Interviewer: The target is molybdenum cofactor biosynthesis protein MoaE from Chloroflexota: MVETRREDFCVDEIIKKMKSPKSGALSIYLGTVREFPEGVGLEFEESSRAAQILGEIRERAIDRFEVEDVAIIHRVGFLGISENIVLVAVSAAHRESAFSACKSIIDDIKDLHKSWGREVWKQKST

The starting nanobody, numbered sequentially along its chain, is: DVQLQASGGGSVQAGGSLRLSCVASQNNPDFYFLGWYRQVPGSQRERVALIYGKTTMYAGSVEGRFTISRDNAKNSIYLQMNNLKPEDSAVYYCRARSDGDYWGQGTQVTVSS

The two are predicted to dock like this:
Amino acid sequence: MVETRREDFCVDEIIKKMKSPKSGALSIYLGTVREFPEGVGLEFEESSRAAQILGEIRERAIDRFEVEDVAIIHRVGFLGISENIVLVAVSAAHRESAFSACKSIIDDIKDLHKSWGREVWKQKST
Amino acid sequence: DVQLQASGGGSVQAGGSLRLSCVASQNNPDFYFLGWYRQVPGSQRERVALIYGKTTMYAGSVEGRFTISRDNAKNSIYLQMNNLKPEDSAVYYCRARSDGDYWGQGTQVTVSS
């Protein structure tokens, strides 16, 4: 499952959907907006190309690693400090595949963020 | 080991065009990520264009003017740069990822007004 949305997501709901009798491991990554000097948040514009790349990241992870399922849910719009950005969930029979695939997915998403994400700064005053 | 060799930089007047090339030392069909980056001294390196699998994406400042492409038969990655502006002046670096992460040595682009 790959989804982009403006509204926040519920991690627990995604975990419940991804459980399977064939899976003994579920790896979760939650990316959130970290504070940065003079910043108020991040902006991710709606982008069909970014959504397509997220889909290809998922397909590549499934092709490369022994995993049962991959979910990527990424928010769009303005995200303030500490707000959720992205959820990556990977289910697999064994933990090593789940961790390895999850890390590979995160690394690719961070590279995508450099073209897609934009830092939003405090308006200058004084 | 894969090595990337960048070329095609040079000096051009504003409005002109250049084509950058990046040749890989061997054919690697497993390159799933290809990119072009640029850097001005004293600034962070910025990504200008990428290919991930079948999808391309561009920085807003170059969209509509730059085109990234690949030619697997020539083990090459290209950046076609049209309607160049003085702010496009930088060292341009190619990048390719597979199991490893490979960078070219850079090629200077200088655009004069």

Designer: Every structure and every effect on binding here is computed, not measured.

Interviewer: How would you characterise the impact of Lys54→Gly, in the nanobody's CDR2, on the bound state?

Designer: It is predicted to be destabilised relative to the reference, our best design so far. Lys54 hydrogen-bonds to the target's Glu56 through its backbone, and glycine keeps that bond, so the contacts don't explain the loss. Glycine may loosen the loop, or the positive charge may help near an acidic residue.

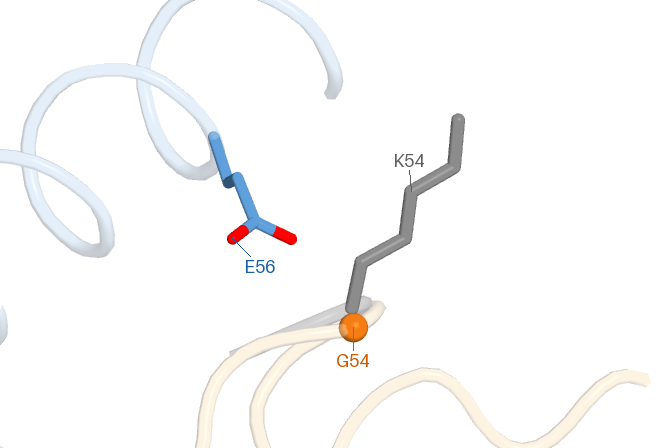
Lys54→Gly beside the target's Glu56, with the old side chain gray, the new one orange and target residues blue. Each close-up shows one of several predicted models, with close polar atoms joined by dashes; only those that persist from model to model count as bonds in the text.

Interviewer: Should Tyr32→Asp, in CDR1, go into affinity maturation?

Designer: No; it is predicted to undermine binding. The tyrosine rests against the target's Arg60 and hydrogen-bonds to its Asp108. Aspartate gains a salt bridge with Arg60, and the nanobody's Phe33 settles against the target's Asp111. But the bond to Asp108 gives way to a close approach of like charges, which probably outweighs those gains.

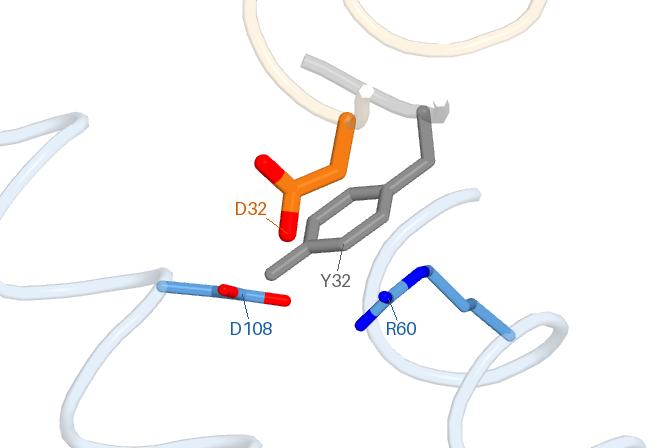
Tyr32→Asp with the target's Arg60 and Asp108.

Interviewer: I need a binder at least as good as the reference. Does Thr55→Arg, in CDR2, clear that bar?

Designer: No, it is predicted to fall far short. Threonine fits against the target's Arg49 and Ile53, and both its backbone and side chain hydrogen-bond to the target's Glu56. With arginine, the model finds no convincing way to dock the nanobody. A long, positive side chain is probably hard to accommodate beside Arg49.

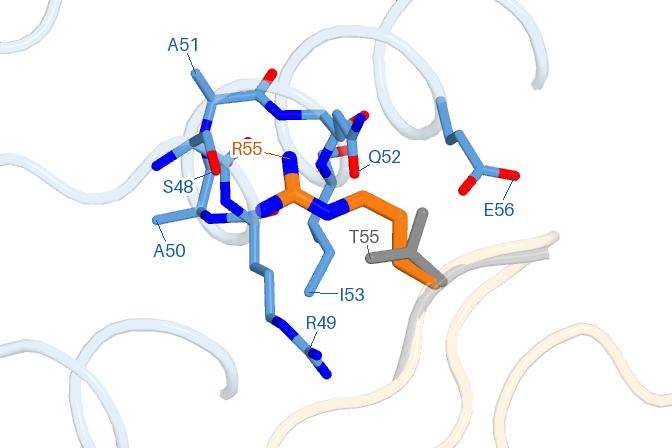
Thr55→Arg laid onto the reference pose, near target residues including Arg49, Ile53 and Glu56.

Interviewer: Up, down or flat: binding after Arg97→Tyr, in CDR3?

Designer: Sharply down, in the prediction. Arg97 forms salt bridges with the target's Asp108 and Asp111, while the tyrosine variant has no reliable bound arrangement. A neutral ring cannot make those bridges, which suggests this acidic patch needs a positive partner.

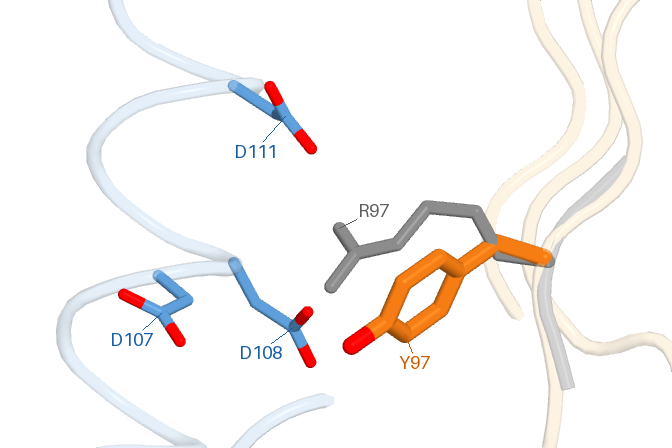
Arg97→Tyr laid onto the reference pose, with the target's Asp107, Asp108 and Asp111.

Interviewer: What does Tyr52→Asn, in CDR2, do to binding?

Designer: It greatly weakens predicted binding. Tyr52 lies across the target's Ile53, Glu56, Ile57 and Asp108, and hydrogen-bonds to that aspartate. With asparagine, the docking becomes uncertain. It is probably too short and polar to cover the isoleucines and reach Asp108.

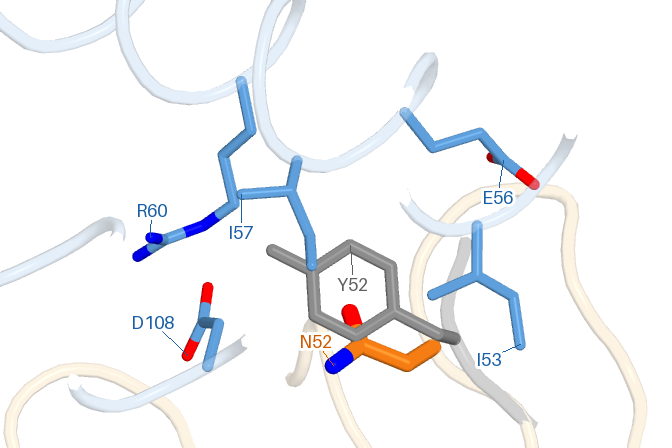
Tyr52→Asn laid onto the reference pose, with the target's Ile53, Glu56, Ile57, Arg60 and Asp108.

Interviewer: Evaluate Lys54→Asp: better binder, worse binder or equivalent?

Designer: A worse binder, as modelled. Position 54 keeps its backbone hydrogen bond to the target's Glu56, but the nanobody's neighbouring Thr55 loses its own. Both glycine and aspartate remove a positive charge near that glutamate, a possible common cause, although lysine shows no salt bridge there.

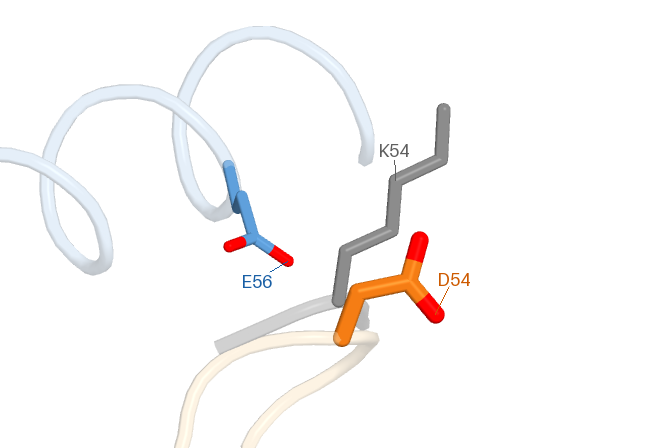
Lys54→Asp with the target's Glu56.

Interviewer: How does Phe33→Lys, in CDR1, affect the bound state?

Designer: It is predicted to be strongly destabilised. Phe33 only grazes the target's Asp111, yet the lysine variant yields no trustworthy complex. So light a contact doesn't explain the drop. The ring may support the nanobody's own binding surface in a way that a flexible, charged chain cannot.

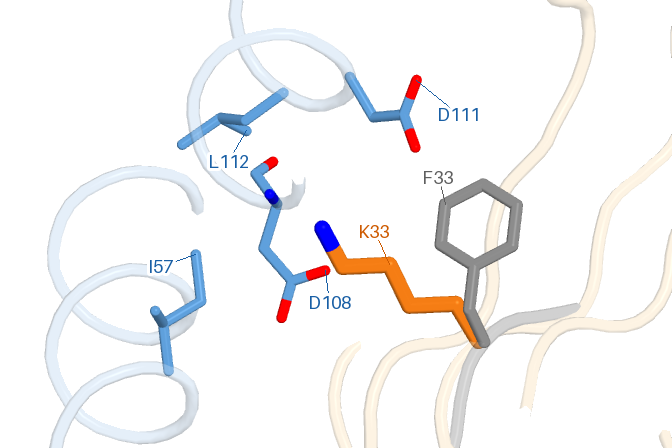
Phe33→Lys laid onto the reference pose, with the target's Ile57, Asp108, Asp111 and Leu112.

Interviewer: Would you take Ser98→Ile, in CDR3, into affinity maturation?

Designer: No; it is expected to impair binding. Serine just brushes the target's Arg60, and isoleucine makes no consistent contact with the target. It adds hydrophobic bulk without finding a partner, and its branching may disturb the loop.

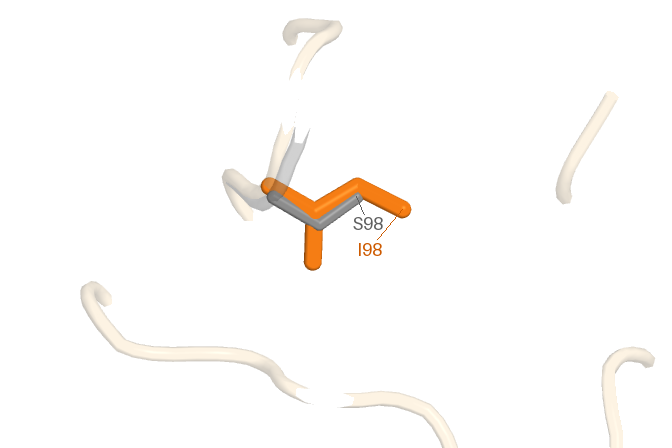
Ser98→Ile, with no target residue close enough to be drawn.

Interviewer: Does Ser98→Trp at least match the reference?

Designer: No, the prediction puts it below. Serine's faint contact with the target's Arg60 gives way to a complex the model cannot place with confidence. Together with isoleucine, this suggests that large hydrophobic residues suit the position poorly, perhaps because it sits between the nanobody's salt-bridging Arg97 and Asp99.

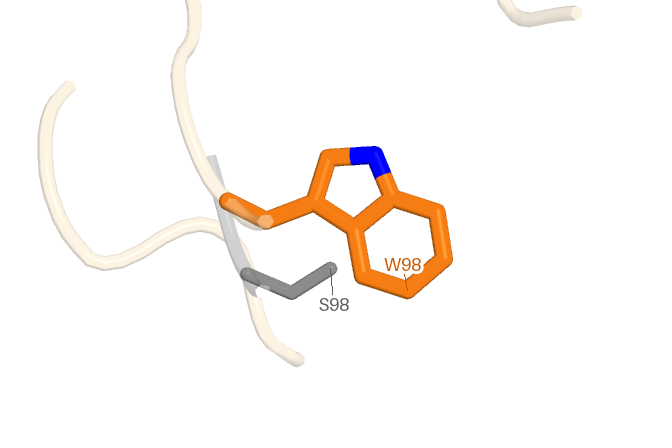
Ser98→Trp, with no target residue near enough to show.

Interviewer: Is binding up, down or flat after Met57→Glu, in CDR2?

Designer: Far down, by the model's estimate. Methionine nestles against the target's Ile53 and Trp116, and the glutamate variant has no dependable docking. Burying a charge against those nonpolar side chains would cost it favourable contact with water, a likely reason for the loss.

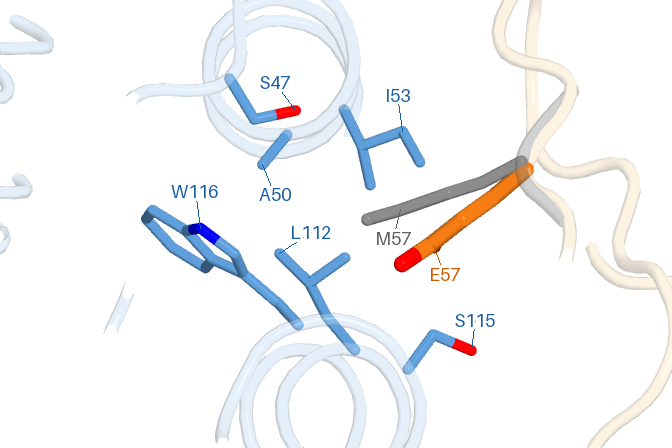
Met57→Glu laid onto the reference pose, near target residues including Ile53, Leu112 and Trp116.

Interviewer: What does Met57→Phe do to binding?

Designer: It weakens binding in the prediction. Phenylalanine keeps methionine's contacts with the target's Ile53 and Trp116, and also reaches its Arg49, Ala50 and Ser115. Touching more is evidently not enough. The rigid ring may fit less comfortably than a flexible chain.

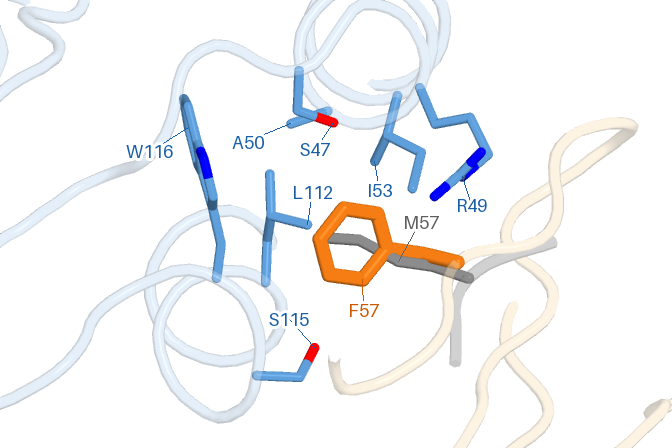
Met57→Phe among target residues including Arg49, Ala50, Ile53, Ser115 and Trp116.

Interviewer: Is the Arg97→Lys variant better, worse or equivalent?

Designer: It is a better predicted binder, and becomes the reference. Lysine makes the same salt bridges as arginine, to the target's Asp108 and Asp111, so the contacts don't account for the gain. Unlike tyrosine it preserves the charge, and its smaller tip may fit the acidic patch more easily.

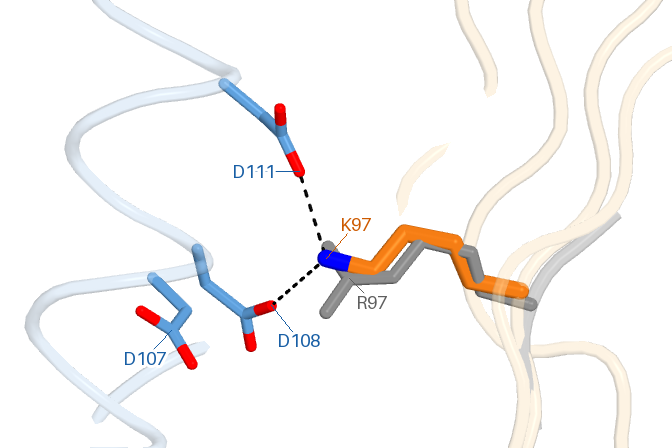
Arg97→Lys with the target's Asp107, Asp108 and Asp111.

Interviewer: With Lys97 in place, how would you characterise the bound state after Met57→Leu?

Designer: Essentially unaltered, as computed, so methionine stays. Leucine holds on to the target's Ile53 but gives up its Trp116, at no apparent cost. Considering glutamate and phenylalanine too, the position seems to prefer a medium-sized, nonaromatic hydrophobic residue.

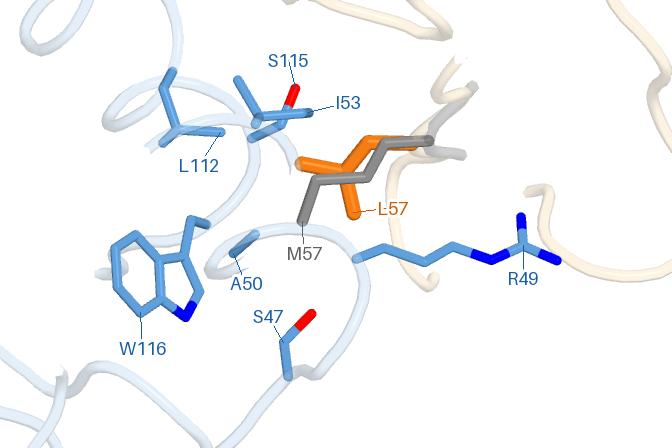
Met57→Leu among target residues including Ile53 and Trp116.

Interviewer: Should Tyr32→His go into affinity maturation?

Designer: It is optional; predicted binding is about the same, and the reference stands. Tyrosine leans on the target's Arg60 and Asp108 and hydrogen-bonds to the aspartate. Histidine leans only on Arg60 but hydrogen-bonds to both. That looks like an even trade, without the repulsion aspartate brings here.

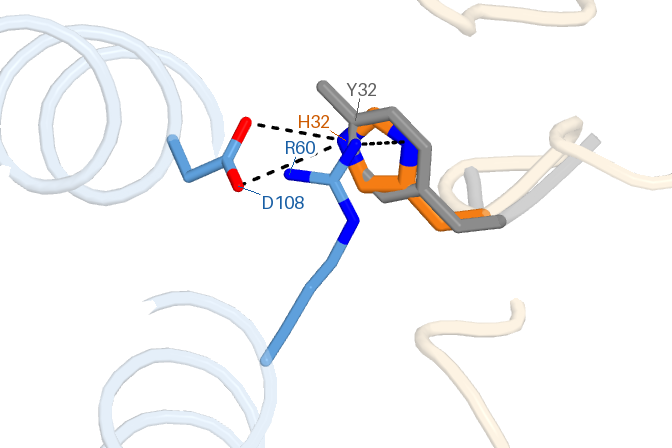
Tyr32→His with the target's Arg60 and Asp108.

Interviewer: Does Asp99→Glu, in CDR3, give me a binder at least as good as the reference?

Designer: Yes, it is predicted to match it, though it isn't carried forward. Either acid forms a salt bridge with the target's Arg64, so chain length seems to matter little. The nanobody's Thr56 also gains a hydrogen bond to the target's Arg49, with no clear benefit.

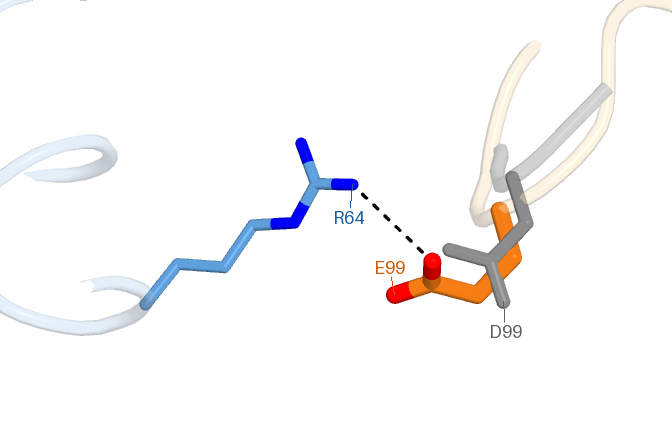
Asp99→Glu with the target's Arg64.

Interviewer: Up, down or flat after Gly53→Met, in CDR2?

Designer: Predicted binding is up, and this variant becomes the reference. Glycine hardly reaches the target's Glu56, whereas methionine lies against both Glu56 and Arg60. Charged residues have nonpolar stems that such a chain can cover. The nanobody's Met57 also gains contact with the target's Leu112 and Ser115. The added packing seems to outweigh the loss of the backbone hydrogen bond from the nanobody's Thr55 to Glu56.

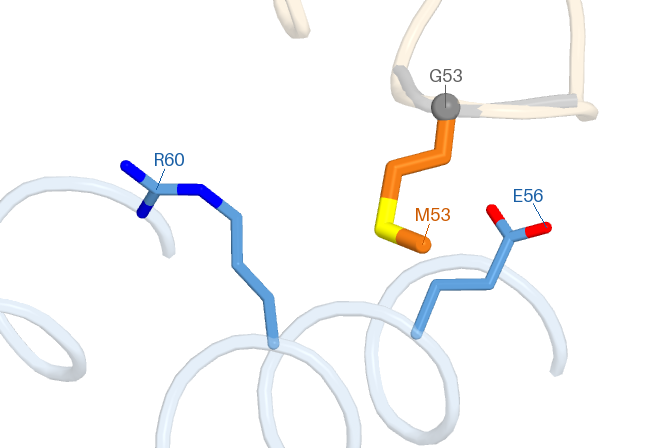
Gly53→Met with the target's Glu56 and Arg60.

Interviewer: What does Lys54→Gly do now that Met53 is next to it?

Designer: It again weakens predicted binding. This time the backbone hydrogen bond to the target's Glu56 fades to a marginal contact, and the nanobody's Met57 loses touch with the target's Leu112 and Ser115. Lysine may help hold CDR2 in position.

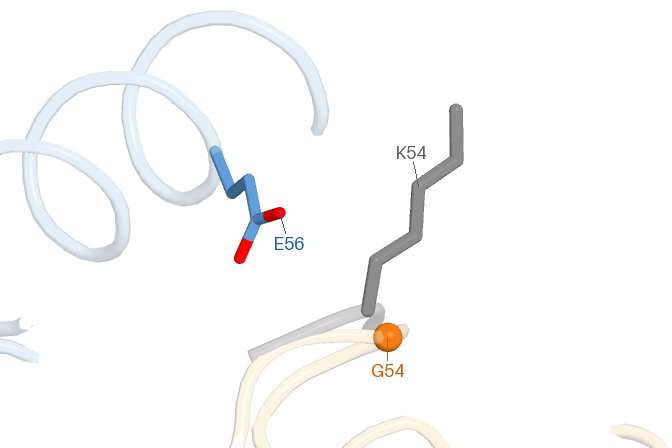
Lys54→Gly in the Met53 design, with the target's Glu56.

Interviewer: Evaluate Met53→Arg: better, worse or equivalent?

Designer: Worse, according to the model. Arginine keeps methionine's packing on the target's Glu56 and Arg60, and adds a hydrogen bond to the Glu56 backbone and a salt bridge with the target's Asp63. Those gains don't explain a decline. Placing a positive charge beside Arg60, and partly stripping it of water, may cost more than they return.

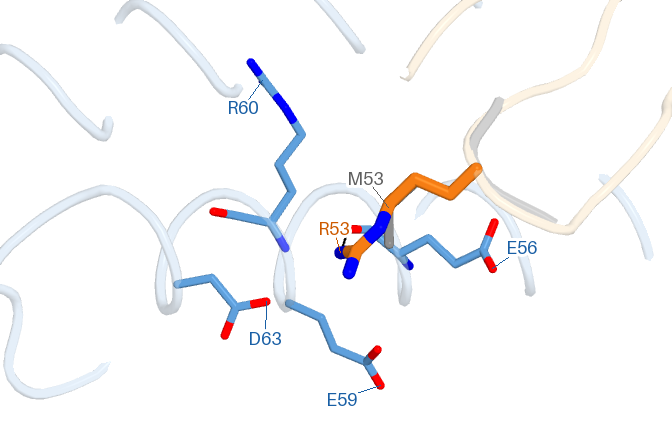
Met53→Arg with the target's Glu56, Glu59, Arg60 and Asp63.

Interviewer: What is the impact of Tyr32→Gly on the bound state?

Designer: It is predicted to be stabilised, and glycine is carried forward. In this reference tyrosine only rests against the target's Arg60, which glycine scarcely touches. Around it, the nanobody's Asp30 gains a backbone hydrogen bond to Arg60, and its Phe33 moves against the target's Asp108 and Leu112. Meanwhile its Met57 loses the target's Leu112 and Trp116, and its Lys97 loses the bridge to Asp111. Removing the ring may let CDR1 settle closer, without introducing the negative charge that aspartate does.

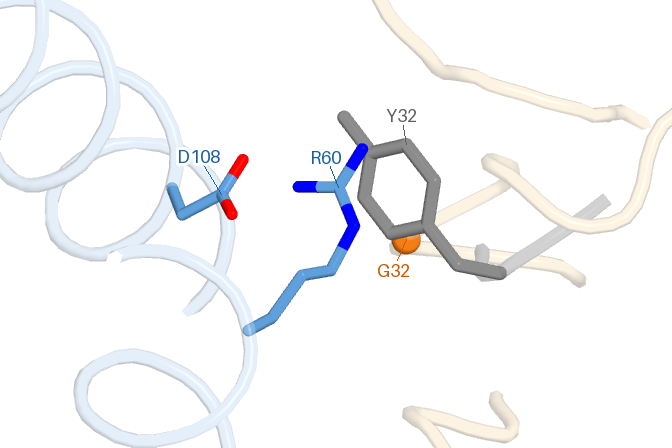
Tyr32→Gly with the target's Arg60 and Asp108.

Interviewer: Which design comes out best overall?

Designer: The one carrying Tyr32→Gly, Gly53→Met and Arg97→Lys. It is predicted to bind far better than the starting nanobody, with a confidently modelled interface. Its sequence is: DVQLQASGGGSVQAGGSLRLSCVASQNNPDFGFLGWYRQVPGSQRERVALIYMKTTMYAGSVEGRFTISRDNAKNSIYLQMNNLKPEDSAVYYCRAKSDGDYWGQGTQVTVSS

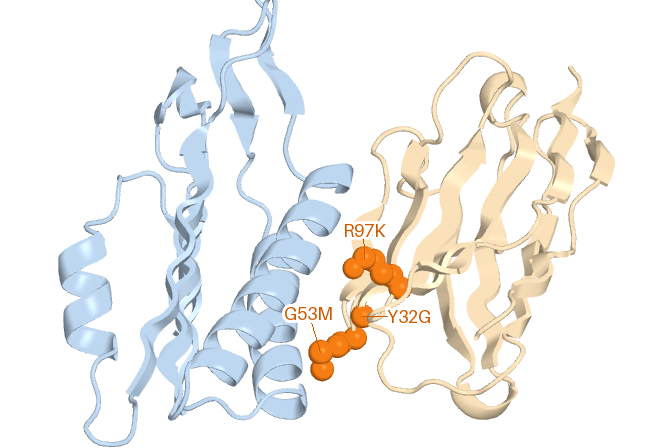
The whole final complex, with the target pale blue, the nanobody pale orange and the side chains that differ from the start as orange spheres.

Interviewer: What does this target want from a binder?

Designer: The predictions favour nonpolar packing on its mostly helical surface, flanked by matched charges. In the nanobody's CDR2, they favour Tyr52 over the target's Ile53 and Ile57, methionine at 53 against the target's Glu56, and Lys54 and the compact Thr55 hydrogen-bonding to that glutamate. Position 57 suits methionine or leucine against the target's Ile53. In CDR1, they favour glycine at 32, at least alongside Met53, and phenylalanine at 33 against the target's Asp108, Asp111 and Leu112.

In CDR3, position 97 calls for a positive residue facing the target's Asp108, preferably lysine, and position 99 takes either acid opposite the target's Arg64. The nanobody's Arg47 and Arg95 pair with the target's Asp111, and its Glu63 with the target's Arg49, though no variant tests these.

The predictions argue against acids at nanobody positions 32, 54 and 57, arginine at 53 or 55, lysine at 33, glycine at 54, asparagine at 52, aromatic rings at 57 or 97, and hydrophobic bulk at 98. Extra contacts alone are a poor guide: on this surface, the predictions favour side chains whose size and charge suit all their neighbours.